Designing an antibody Fv against Aeropyrum pernix indole-3-glycerol phosphate synthase

The target is indole-3-glycerol phosphate synthase (trpC): MRDSFLQKAIASAKDRTSLLEEIAGNCSPKPGRPSLSSSIREWVYRVGGAVIAEYKRCSPSAGAISTLDPVSYVQATRDASAAYSVLTEPNWFCGSIELIPYFARYKPVLAKDFIVSETQIRIAACMGASAALLIMEALTPRELQELAAAASRYGVEVLVETPDASHAVEASRLAPGSIIGVNSRDLKTLRVDYEAMLREVSKAREQLPGEVILVAESGIDSPDKALKAFKAGAQAILVGTAFMKNPQLREKILAELLQIP

The starting Fv is: VH: EVQLVQSGAEVKKPGESLKISCKGSGYSFTSYWIEWVRQMPGKGLEWMGEIDPSDSYTKYEKNFKGQVTISADKSISTAYLQWSSLKASDTAMYYCARGTEWDLSPKYAFDIWGQGTLVTVSS VL: EIVLTQSPGTLSLSPGERATLSCRSSQSLVHDDSNTYLHWYQQKPGQAPRLLIYWVSNRDSGIPDRFSGSGSGTDFTLTISRLEPEDFAVYYCMQGTHYPLTFGGGTKVEIK

Backbone model:
């Protein structure tokens, strides 16, 4: 039986944890890390929506996406971005925890990896991350609760990535106070279902308290798709490959956001 | 030899139920998605939906959701397409196809096709 | 839903001629992983479709090198460099990037 990508990524993350413990030692979370949720709420208040700009050099199926360096990416994206999502997974996404300090100087950073241990969360915070990704489909309910509790102890916010509205509601219950993502990418097939994601965001918005931040993830490659996601009830969008390949898309999305009263 | 063998042609009346089959052989049946494709007489190909036979996770095209049921019995390497109440507009050729094996570089193409099952629904 | 528009609807040619088939997508087929999941199938009368080309330009195993695919983003082409008698068939493009999966309307290549 072949392992799924998710299964391989989880196994790799467990192996990497031992190395992280050796390298990081007893590092402490950096003080003064800004709040991801506060930044999102500020942008929502000012312009009606927030953009999380993702730095992703590679993907599992495509390999290298872009050679754009972190400093150039920040220069192109910082003025319209509430936060950065930084891939730290080295094997398929060409990421590193050492990328976090570059981005953390400018905006709150979401450490994006296959997080399976609290050591990963602590080290991300040592490097300056404000939040960590938890993938609901990668974790048992107990594991999700335990990692969210660990993140709270380190002063790290959590974005829980979910496939649909029912999982979004469950995630909010299991990890109170977390930011909730709805992903248009099917984790089994890796195909994108943007229209389903819009429907599930709308359903989740109706079922969740207004104070819960919803993030629409994947498949947003045009200003129109960005605006539809906000209209469906997302307070933030997470945009990766589209920004890595076309920086002008960011400017177009910003122009649309600034025109909203 | 890797192949998908479908059940034989069906002639039915409106309102009748029907379940057609697609049996895989020569490969690990639970390692690949099974796709269902409709071809109405003289028309092109329409994706209906897919199933992962290992756990019966399904995806439907929106117009077929609620109109057909896709299922599988992994113990006999067989997928099914099923109607509870046929309509004349269901008259078509129905293909099963082998879809995506999970891989870091999936093709997302349908590389093996069944021979098709002709379903005729008439009064 | 992504619409794939194939042209021409029918292409009447003789054996030995070059066939050029177009597939245009209503939106980009570049996946957020940077790959493009655009495929071509051949269907002969009375037969099931057969995979020819995957990922825009990769021939499936056993497909003759007279079949080639090209294109990017929204515009794609299947080329048959020298038509053989067995190549007279209907050709469909399909996209696998977005749910729902969609096929083009087909191009019939027929004997002149």
């Amino acid at each position: 039986m072949r392992d799924s990508f998710l299964q391989k990524a989880i196994a790799s993350a467990k192996d990497r944890t031992s190395l992280l413990e050796e390298i990081a030692g007893n590092c402490s979370p950096k003080p003064g890390r800004p709040s991801l949720s506060s930044s999102i709420r500020e942008w929502v208040y000012r312009v009606g929506g927030a953009v999380i700009a993702e730095y992703k050099r590679c993907s599992p199926s495509a390999g290298a996406i872009s050679t754009l360096d972190p400093v150039s990416y920040v220069q192109a994206t910082r003025d319209a971005s509430a936060a950065y999502s930084v891939l730290t997974e080295p094997n398929w996404f060409c990421g590193s925890i050492e990328l976090i300090p570059y981005f953390a100087r400018y905006k709150p950073v979401l450490a994006k990896d296959f997080i399976v241990s609290e050591t990963q969360i602590r080290i991300a915070a040592c490097m300056g991350a404000s939040a960590a990704l938890l993938i609901m489909e990668a974790l048992t309910p107990r594991e999700l609760q335990e990692l969210a509790a660990a993140a709270s102890r380190y002063g790290v916010e959590v974005l829980v990535e979910t496939p649909d509205a029912s999982h979004a509601v469950e995630a909010s219950r299991l990890a109170p106070g977390s930011i909730i993502g709805v992903n248009s990418r099917d984790l089994k097939t890796l195909r994108v279902d943007y229209e389903a994601m819009l429907r599930e965001v709308s359903k989740a918005r109706e079922q969740l308290p207004g104070e819960v931040i919803l993030v629409a993830e994947s498949g947003i490659d045009s200003p129109d798709k960005a605006l539809k996601a906000f209209k469906a009830g997302a307070q933030a969008i997470l945009v990766g490959t589209a920004f890595m390949k076309n920086p002008q898309l960011r400017e177009k999305i910003l122009a649309e956001l600034l025109q909203i009263p | 030899e890797v192949q998908l063998v479908q059940s034989g042609a069906e002639v039915k009346k409106p309102g009748e139920s029907l379940k057609i089959s697609c049996k895989g052989s020569g490969y690990s049946f639970t390692s690949y998605w099974i796709e269902w494709v409709r071809q109405m007489p003289g028309k092109g190909l329409e994706w209906m939906g897919e199933i992962d036979p290992s756990d019966s996770y399904t995806k439907y095209e929106k117009n077929f959701k609620g109109q057909v049921t896709i299922s599988a019995d992994k113990s006999i390497s067989t997928a099914y397409l099923q109607w509870s109440s046929l309509k004349a507009s269901d008259t078509a050729m129905y293909y099963c196809a082998r879809g995506t094996e999970w891989d870091l570089s999936p093709k997302y193409a349908f590389d093996i096709w069944g021979q098709g099952t002709l379903v005729t629904v008439s009064s | 839903e992504i619409v794939l528009t194939q042209s021409p609807g029918t292409l009447s040619l003789s054996p030995g001629e070059r066939a050029t088939l177009s597939c245009r997508s209503s939106q980009s087929l570049v996946h957020d992983d940077s790959n493009t999941y655009l495929h071509w199938y051949q269907q002969k009368p009375g037969q099931a479709p057969r995979l020819l080309i995957y990922w825009v330009s990769n021939r499936d195993s056993g497909i003759p090198d007279r079949f080639s695919g090209s294109g990017s983003g929204t515009d794609f082409t299947l080329t048959i460099s020298r038509l053989e008698p067995e190549d007279f068939a209907v050709y469909y493009c399909m996209q696998g990037t977005h749910y729902p999966l969609t096929f083009g309307g087909g191009t019939k290549v027929e004997i002149k």

Numbering is sequential along each chain. Binder residues carry VH or VL, and unlabelled residues belong to the target. The site spans the target's N-terminus, a loop around Ser61, a loop from Arg185 to Asp193, and residues near Asp221 and Thr241. Every structure here, like every gain, loss or tie, is a computational estimate rather than a measurement. Each variant is built on and compared with the best design so far, called the reference.

Problem: How do VH Thr100 to Pro, VH Glu101 to Tyr and VL Trp55 to Glu fare?

Solution: The variant ranks as poorly as the start, which remains the reference. Neither has a reliable placement on the target.

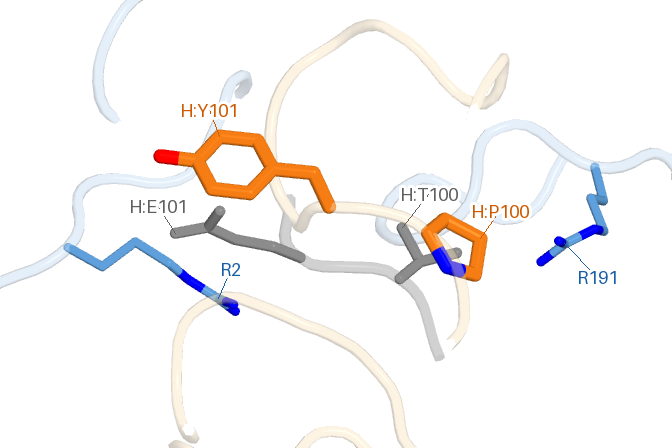
VH Thr100 to Pro and VH Glu101 to Tyr appear with Arg2 and Arg191 (old side chains gray, new orange, target blue). Here and below, any dashes link polar atoms that lie close in one sampled model; the text counts only contacts that most of the models share.

Problem: What if VH Glu101 to Tyr accompanies VH Thr30 to Asp?

Solution: The rank is equally poor, and the pose too uncertain to interpret.

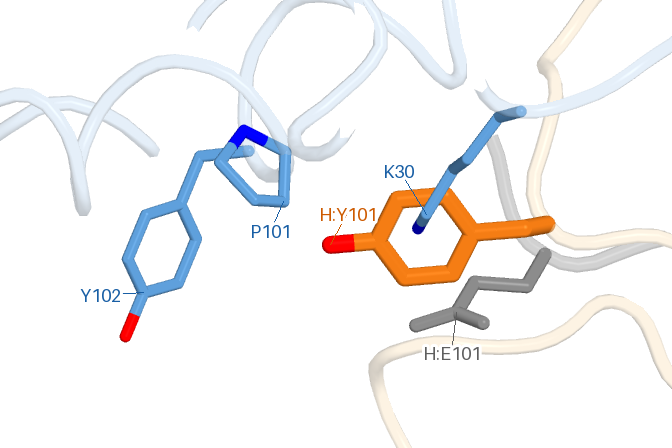
VH Glu101 to Tyr appears with Lys30 and Tyr102, the old binder overlaid on the new pose.

Problem: What follows from VH Ser105 to Gln, VH Tyr108 to Val and VL Tyr99 to Leu?

Solution: This ranks just as low. Trading two aromatic rings for aliphatic groups leaves the placement unresolved.

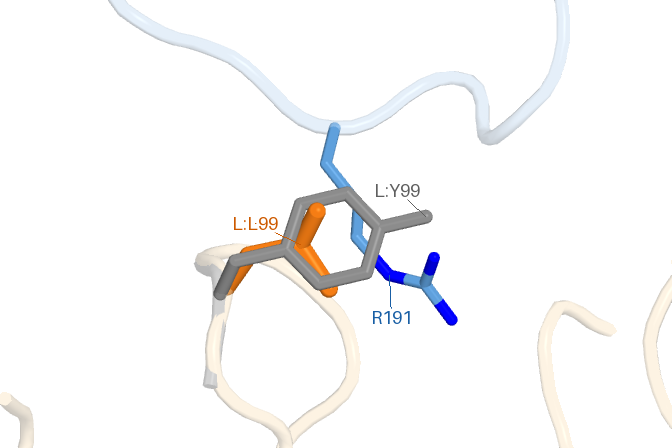
VL Tyr99 to Leu appears with Arg191, the old binder overlaid.

Problem: How about VH Thr100 to Trp, VL Asp33 to Leu and VL Tyr99 to Asn?

Solution: The poor rank persists, and changing three loops yields no dependable pose.

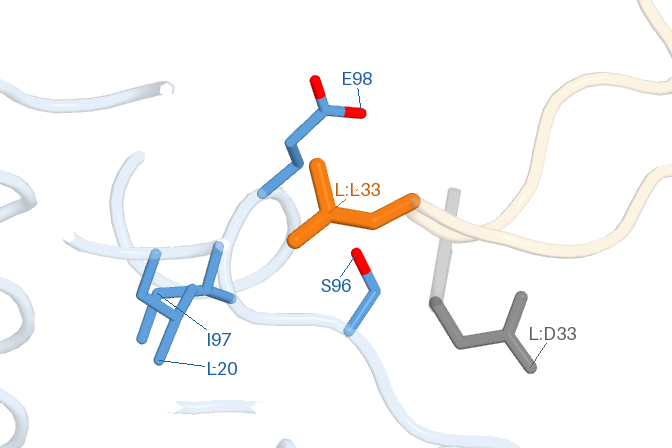
VL Asp33 to Leu appears with Leu20 and Ile97, the old binder overlaid.

Problem: Where do VH Asp52 to Tyr, VH Glu101 to Tyr, VL His31 to Tyr and VL Trp55 to Lys lead?

Solution: The variant ranks equally poorly, yet becomes the reference. All four mutations carry forward, with no trustworthy contacts to explain them.

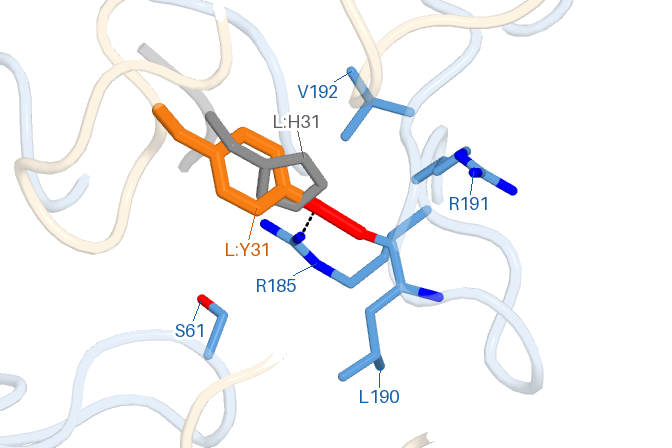
VL His31 to Tyr appears with Ser61, Arg185 and Val192.

Problem: What does VH Ser105 to Glu do alone?

Solution: It ranks just as poorly and is dropped. An extra acid in CDR-H3 does not settle the pose.

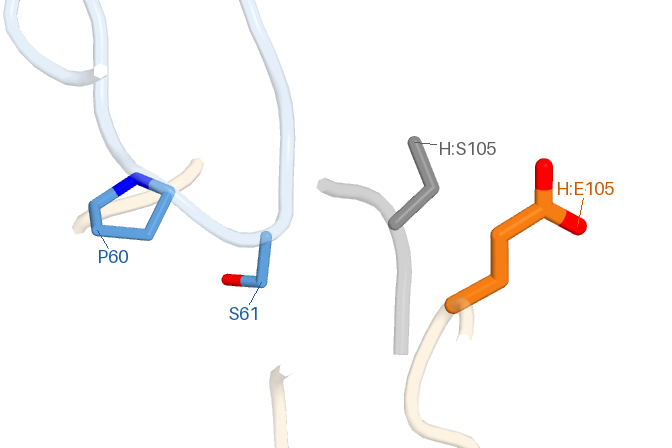
VH Ser105 to Glu appears with Pro60 and Ser61.

Problem: And VL Thr97 to Asp, in CDR-L3?

Solution: The rank hardly moves, the placement stays uncertain, and the reference stands.

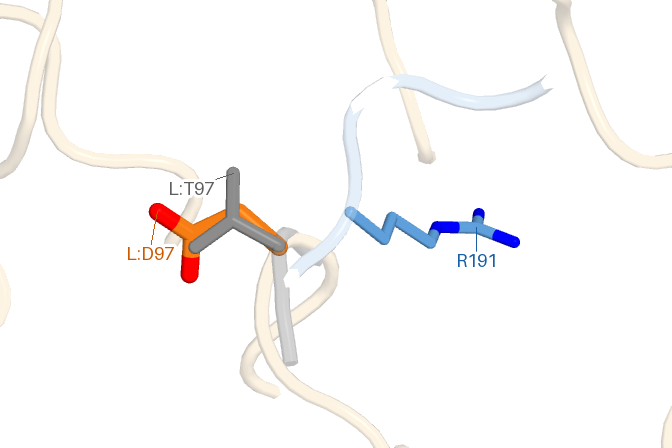
VL Thr97 to Asp appears with Arg191.

Problem: How do VH Tyr52 to Asp, VL Tyr31 to Phe and VL Thr97 to Tyr fare?

Solution: They rank far higher, giving a new reference with an interpretable pose. VL Tyr97 hydrogen-bonds to Arg185, rests against Arg191 and Val192, and pairs its backbone with that of Val192. In CDR-L1, VL Phe31 lies against Val192 and Gly219 through Asp221, while VH Asp52 has no lasting contact. The two rings plausibly seat the light chain around Val192, though no mutation can be credited alone.

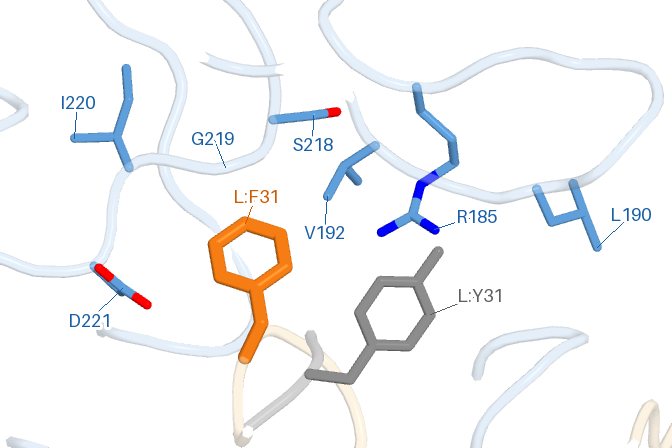
VL Tyr31 to Phe appears with Val192, Gly219 and Asp221.

Problem: What comes of VH Tyr57 to Glu, VH Tyr108 to Lys and VL Asp33 to Asn?

Solution: The variant ranks far lower and loses its defined pose. In the reference, VH Tyr57 in CDR-H2 hydrogen-bonds to Asp186, VH Tyr108 in CDR-H3 bonds to the Thr189 backbone and leans on Arg191, and VL Asp33 touches Ala62. Glutamate beside Asp186 and lysine beside Arg191 could both introduce repulsion.

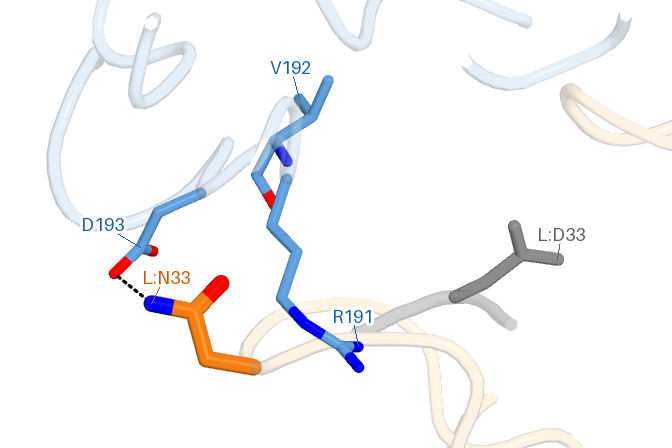
VL Asp33 to Asn appears with Arg191 and Asp193, the old binder overlaid.

Problem: What about VH Ser105 to Glu, VL Phe31 to His and VL Tyr97 to Asp?

Solution: This ranks higher and becomes the reference. VL His31 only grazes the target, VL Asp97 keeps just the Val192 backbone bond, and VH Glu105, like the serine, has no stable partner, so local contacts do not explain the gain. It may arise elsewhere: VH Trp33 and VH Asp52 now meet Lys188, and VH Asp103 forms a salt bridge with Arg2.

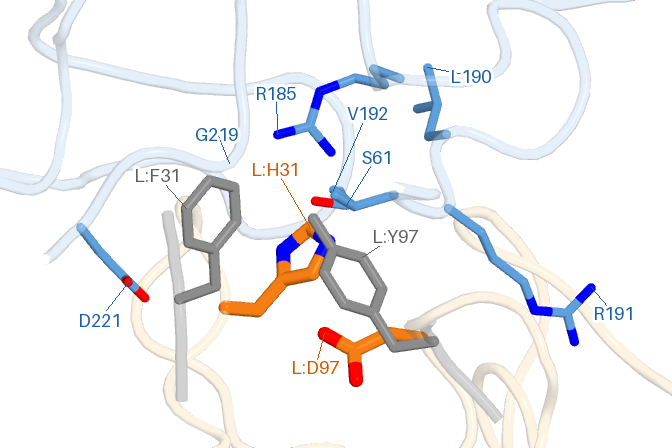
VL Phe31 to His and VL Tyr97 to Asp appear with Arg185 and Val192.

Problem: Where do VL Asp33 to Glu and VL Asp97 to Tyr land?

Solution: They rank about level, so the reference stays. The longer VL Glu33 keeps the Ser61 hydrogen bond and reaches Ser59 and Arg185, while VL Tyr97 regains its ring contacts. Losses may offset this: VH Trp33 and VH Asp52 stop packing against Lys188, and VL Asp32 loses its salt bridge to Lys56.

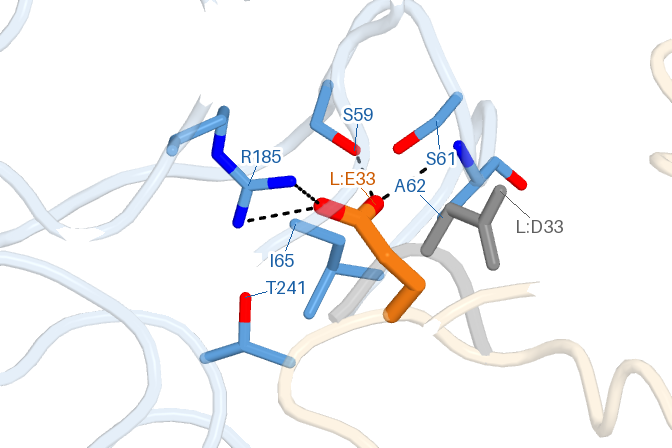
VL Asp33 to Glu appears with Ser59, Ser61 and Arg185.

Problem: What happens with VH Ser54 to Tyr and VH Glu105 to Ser?

Solution: The pair ranks far lower, with no reliable pose. Neither original residue steadily touches the target, so contacts leave this unexplained, though a bulky tyrosine might crowd CDR-H2.

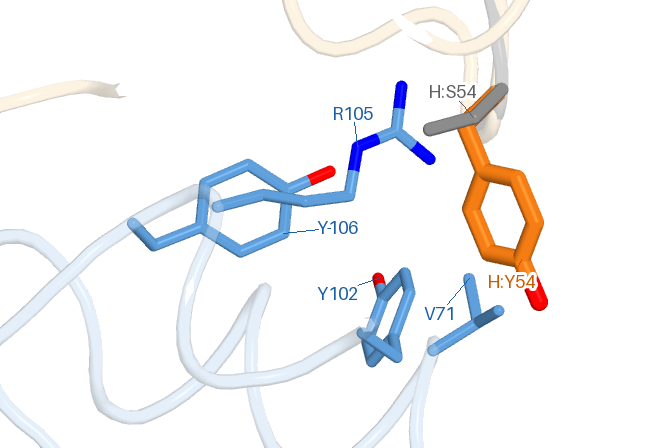
VH Ser54 to Tyr appears with Tyr102 and Arg105, the old binder overlaid.

Problem: How do VH Leu104 to Ala and VH Tyr108 to Leu compare with the reference?

Solution: They rank far lower, and the placement becomes uncertain. In the reference, VH Leu104 rests on Arg2 and VH Tyr108 engages Thr189 and Arg191. Leucine cannot supply that tyrosine's side-chain hydrogen bond, which may contribute to the fall.

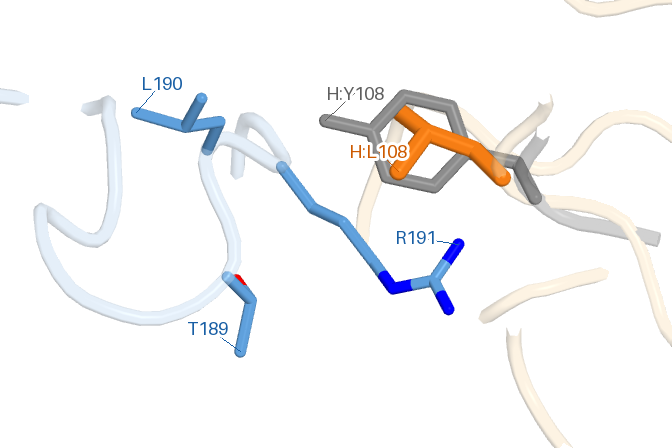
VH Tyr108 to Leu appears with Thr189 and Arg191.

Problem: What follows from VH Leu104 to Ser and VL Asp97 to Tyr?

Solution: The variant ranks higher and is the new reference. VH Ser104 replaces packing against Arg2 with a hydrogen bond, which may better suit that polar partner. VL Tyr97 keeps the Val192 backbone pairing, bonds to Arg185 and the Leu190 backbone, and covers Leu190 through Val192. Either mutation, or both, may be responsible.

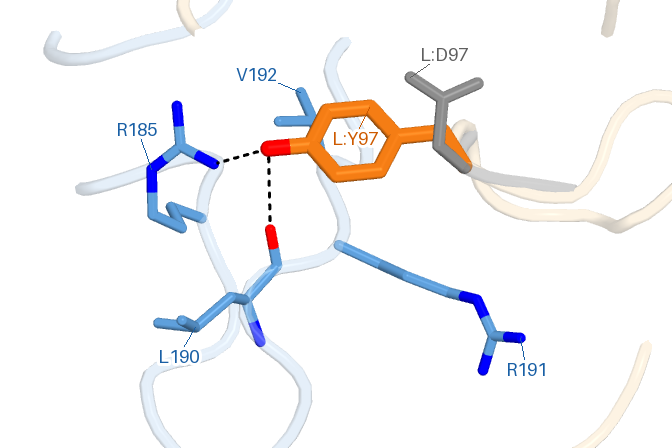
VL Asp97 to Tyr appears with Arg185, Leu190 and Val192.

Problem: What do VL Gln27 to Tyr and VL His31 to Phe do?

Solution: They rank lower. VL Tyr27 trades a hydrogen bond to Lys225 for packing there and a bond to Lys228. VL Phe31 meets Gly219 and Asp221 instead of Val192. The links from VH Asp103 to Lys8 and VL Asp33 to Ser61 disappear, suggesting a costly shift across the interface.

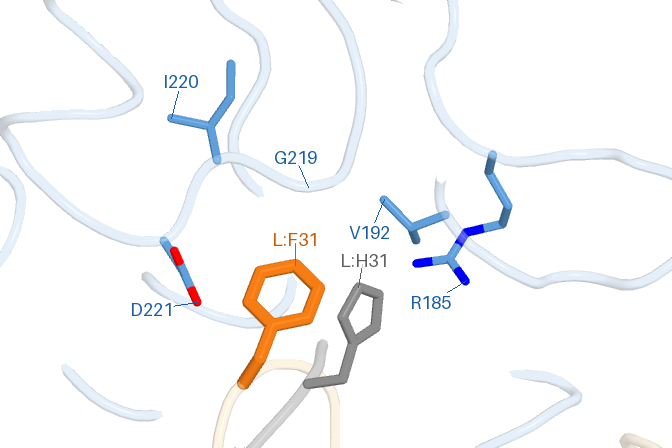
VL His31 to Phe appears with Val192, Gly219 and Asp221.

Problem: How about VH Ser54 to Asp with VL His31 to Tyr?

Solution: A lower rank results. VH Asp54 touches Arg2 instead of Met1, and VL Tyr31 loses the histidine's contact with Val192. Arg2 switches its salt bridge from VH Asp103 to VH Asp52, and VH Trp102 leaves Pro60, so CDR-H3 may be less well anchored.

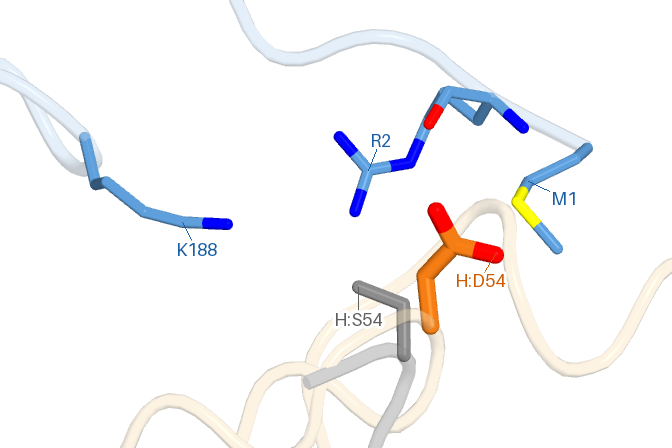
VH Ser54 to Asp appears with Met1, Arg2 and Lys188.

Problem: Where do VL Val30 to Glu, VL His31 to Phe and VL Asp33 to Glu lead?

Solution: The rank is about the same, and the reference stands. VL Glu30 gives up a faint contact with Asp221, VL Phe31 keeps Val192 while adding Gly219 and Asp221, and VL Glu33 again reaches Ser59 and Arg185. Lost contacts, including VH Ser31 with Arg2 and VL Tyr97 packing with Leu190, may cancel these additions.

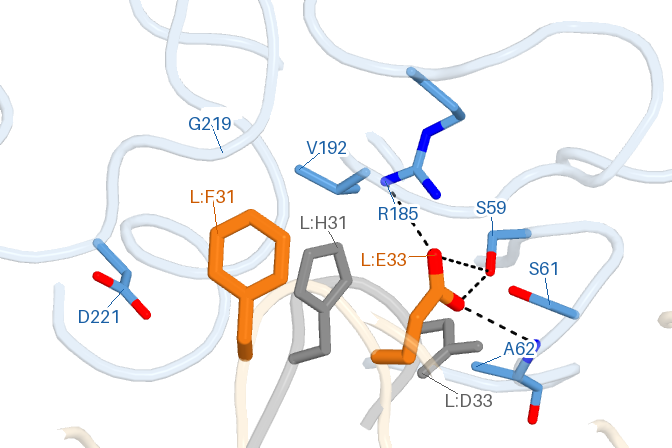
VL Asp33 to Glu and VL His31 to Phe appear with Ser61, Arg185 and Val192.

Problem: What comes of VH Ser104 to Leu, VL Asp32 to Thr and VL Tyr97 to Thr?

Solution: This ranks far lower and cannot be placed reliably. It removes the side chains behind the VH Ser104 bond to Arg2, the VL Asp32 salt bridge to Arg185 and the VL Tyr97 ring contacts. Depriving Arg185 of two partners is one plausible cause.

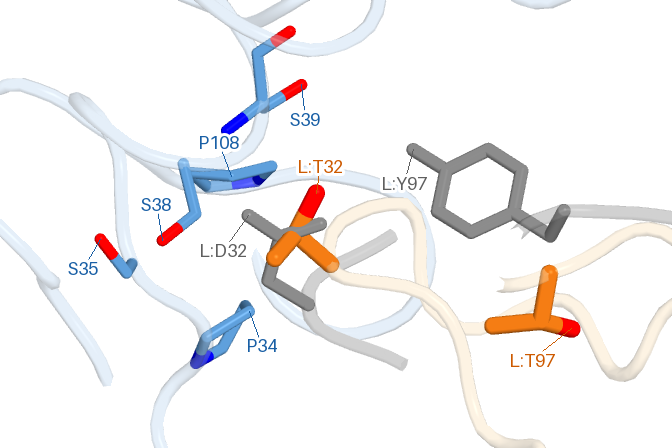
VL Asp32 to Thr and VL Tyr97 to Thr appear with Pro34 and Ser38, the old binder overlaid.

The best design overall carries VH Glu101 to Tyr, VH Leu104 to Ser, VH Ser105 to Glu, VL Trp55 to Lys and VL Thr97 to Tyr. It ranks far higher than the start, with moderate confidence in its predicted interface.

Its sequence is: VH: EVQLVQSGAEVKKPGESLKISCKGSGYSFTSYWIEWVRQMPGKGLEWMGEIDPSDSYTKYEKNFKGQVTISADKSISTAYLQWSSLKASDTAMYYCARGTYWDSEPKYAFDIWGQGTLVTVSS VL: EIVLTQSPGTLSLSPGERATLSCRSSQSLVHDDSNTYLHWYQQKPGQAPRLLIYKVSNRDSGIPDRFSGSGSGTDFTLTISRLEPEDFAVYYCMQGYHYPLTFGGGTKVEIK

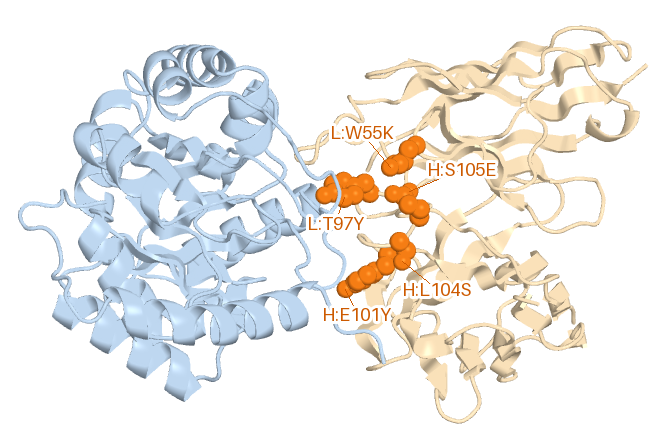
The whole complex shows the target in pale blue, the binder in pale orange and the mutated side chains as orange spheres.

The predictions favor tyrosines along the Arg185 to Asp193 loop, where VH Tyr57, VH Tyr108, VL Tyr97 and VL Tyr99 combine packing with hydrogen bonds. Acids meet that loop's basic residues: VL Asp32 at Arg185, VH Asp52 and VH Asp55 at Lys188, and VH Glu50 at Arg191. Near the N-terminus, the favored design offers acidic VH Asp103 and small, polar VH Ser104 to Arg2, while VH Trp102 covers Phe5, Pro60, Trp92 and Leu190. Polar CDR-L1 side chains hold Ser61.

The predictions disfavor combinations that replace VH Tyr108, put tyrosine or aspartate at VH 54, or strip Arg185 of its partners. At VL 31, histidine is retained and phenylalanine gives mixed results. Because these lessons come from grouped mutations, each is an inference, and added contacts at one position are best weighed against those lost elsewhere.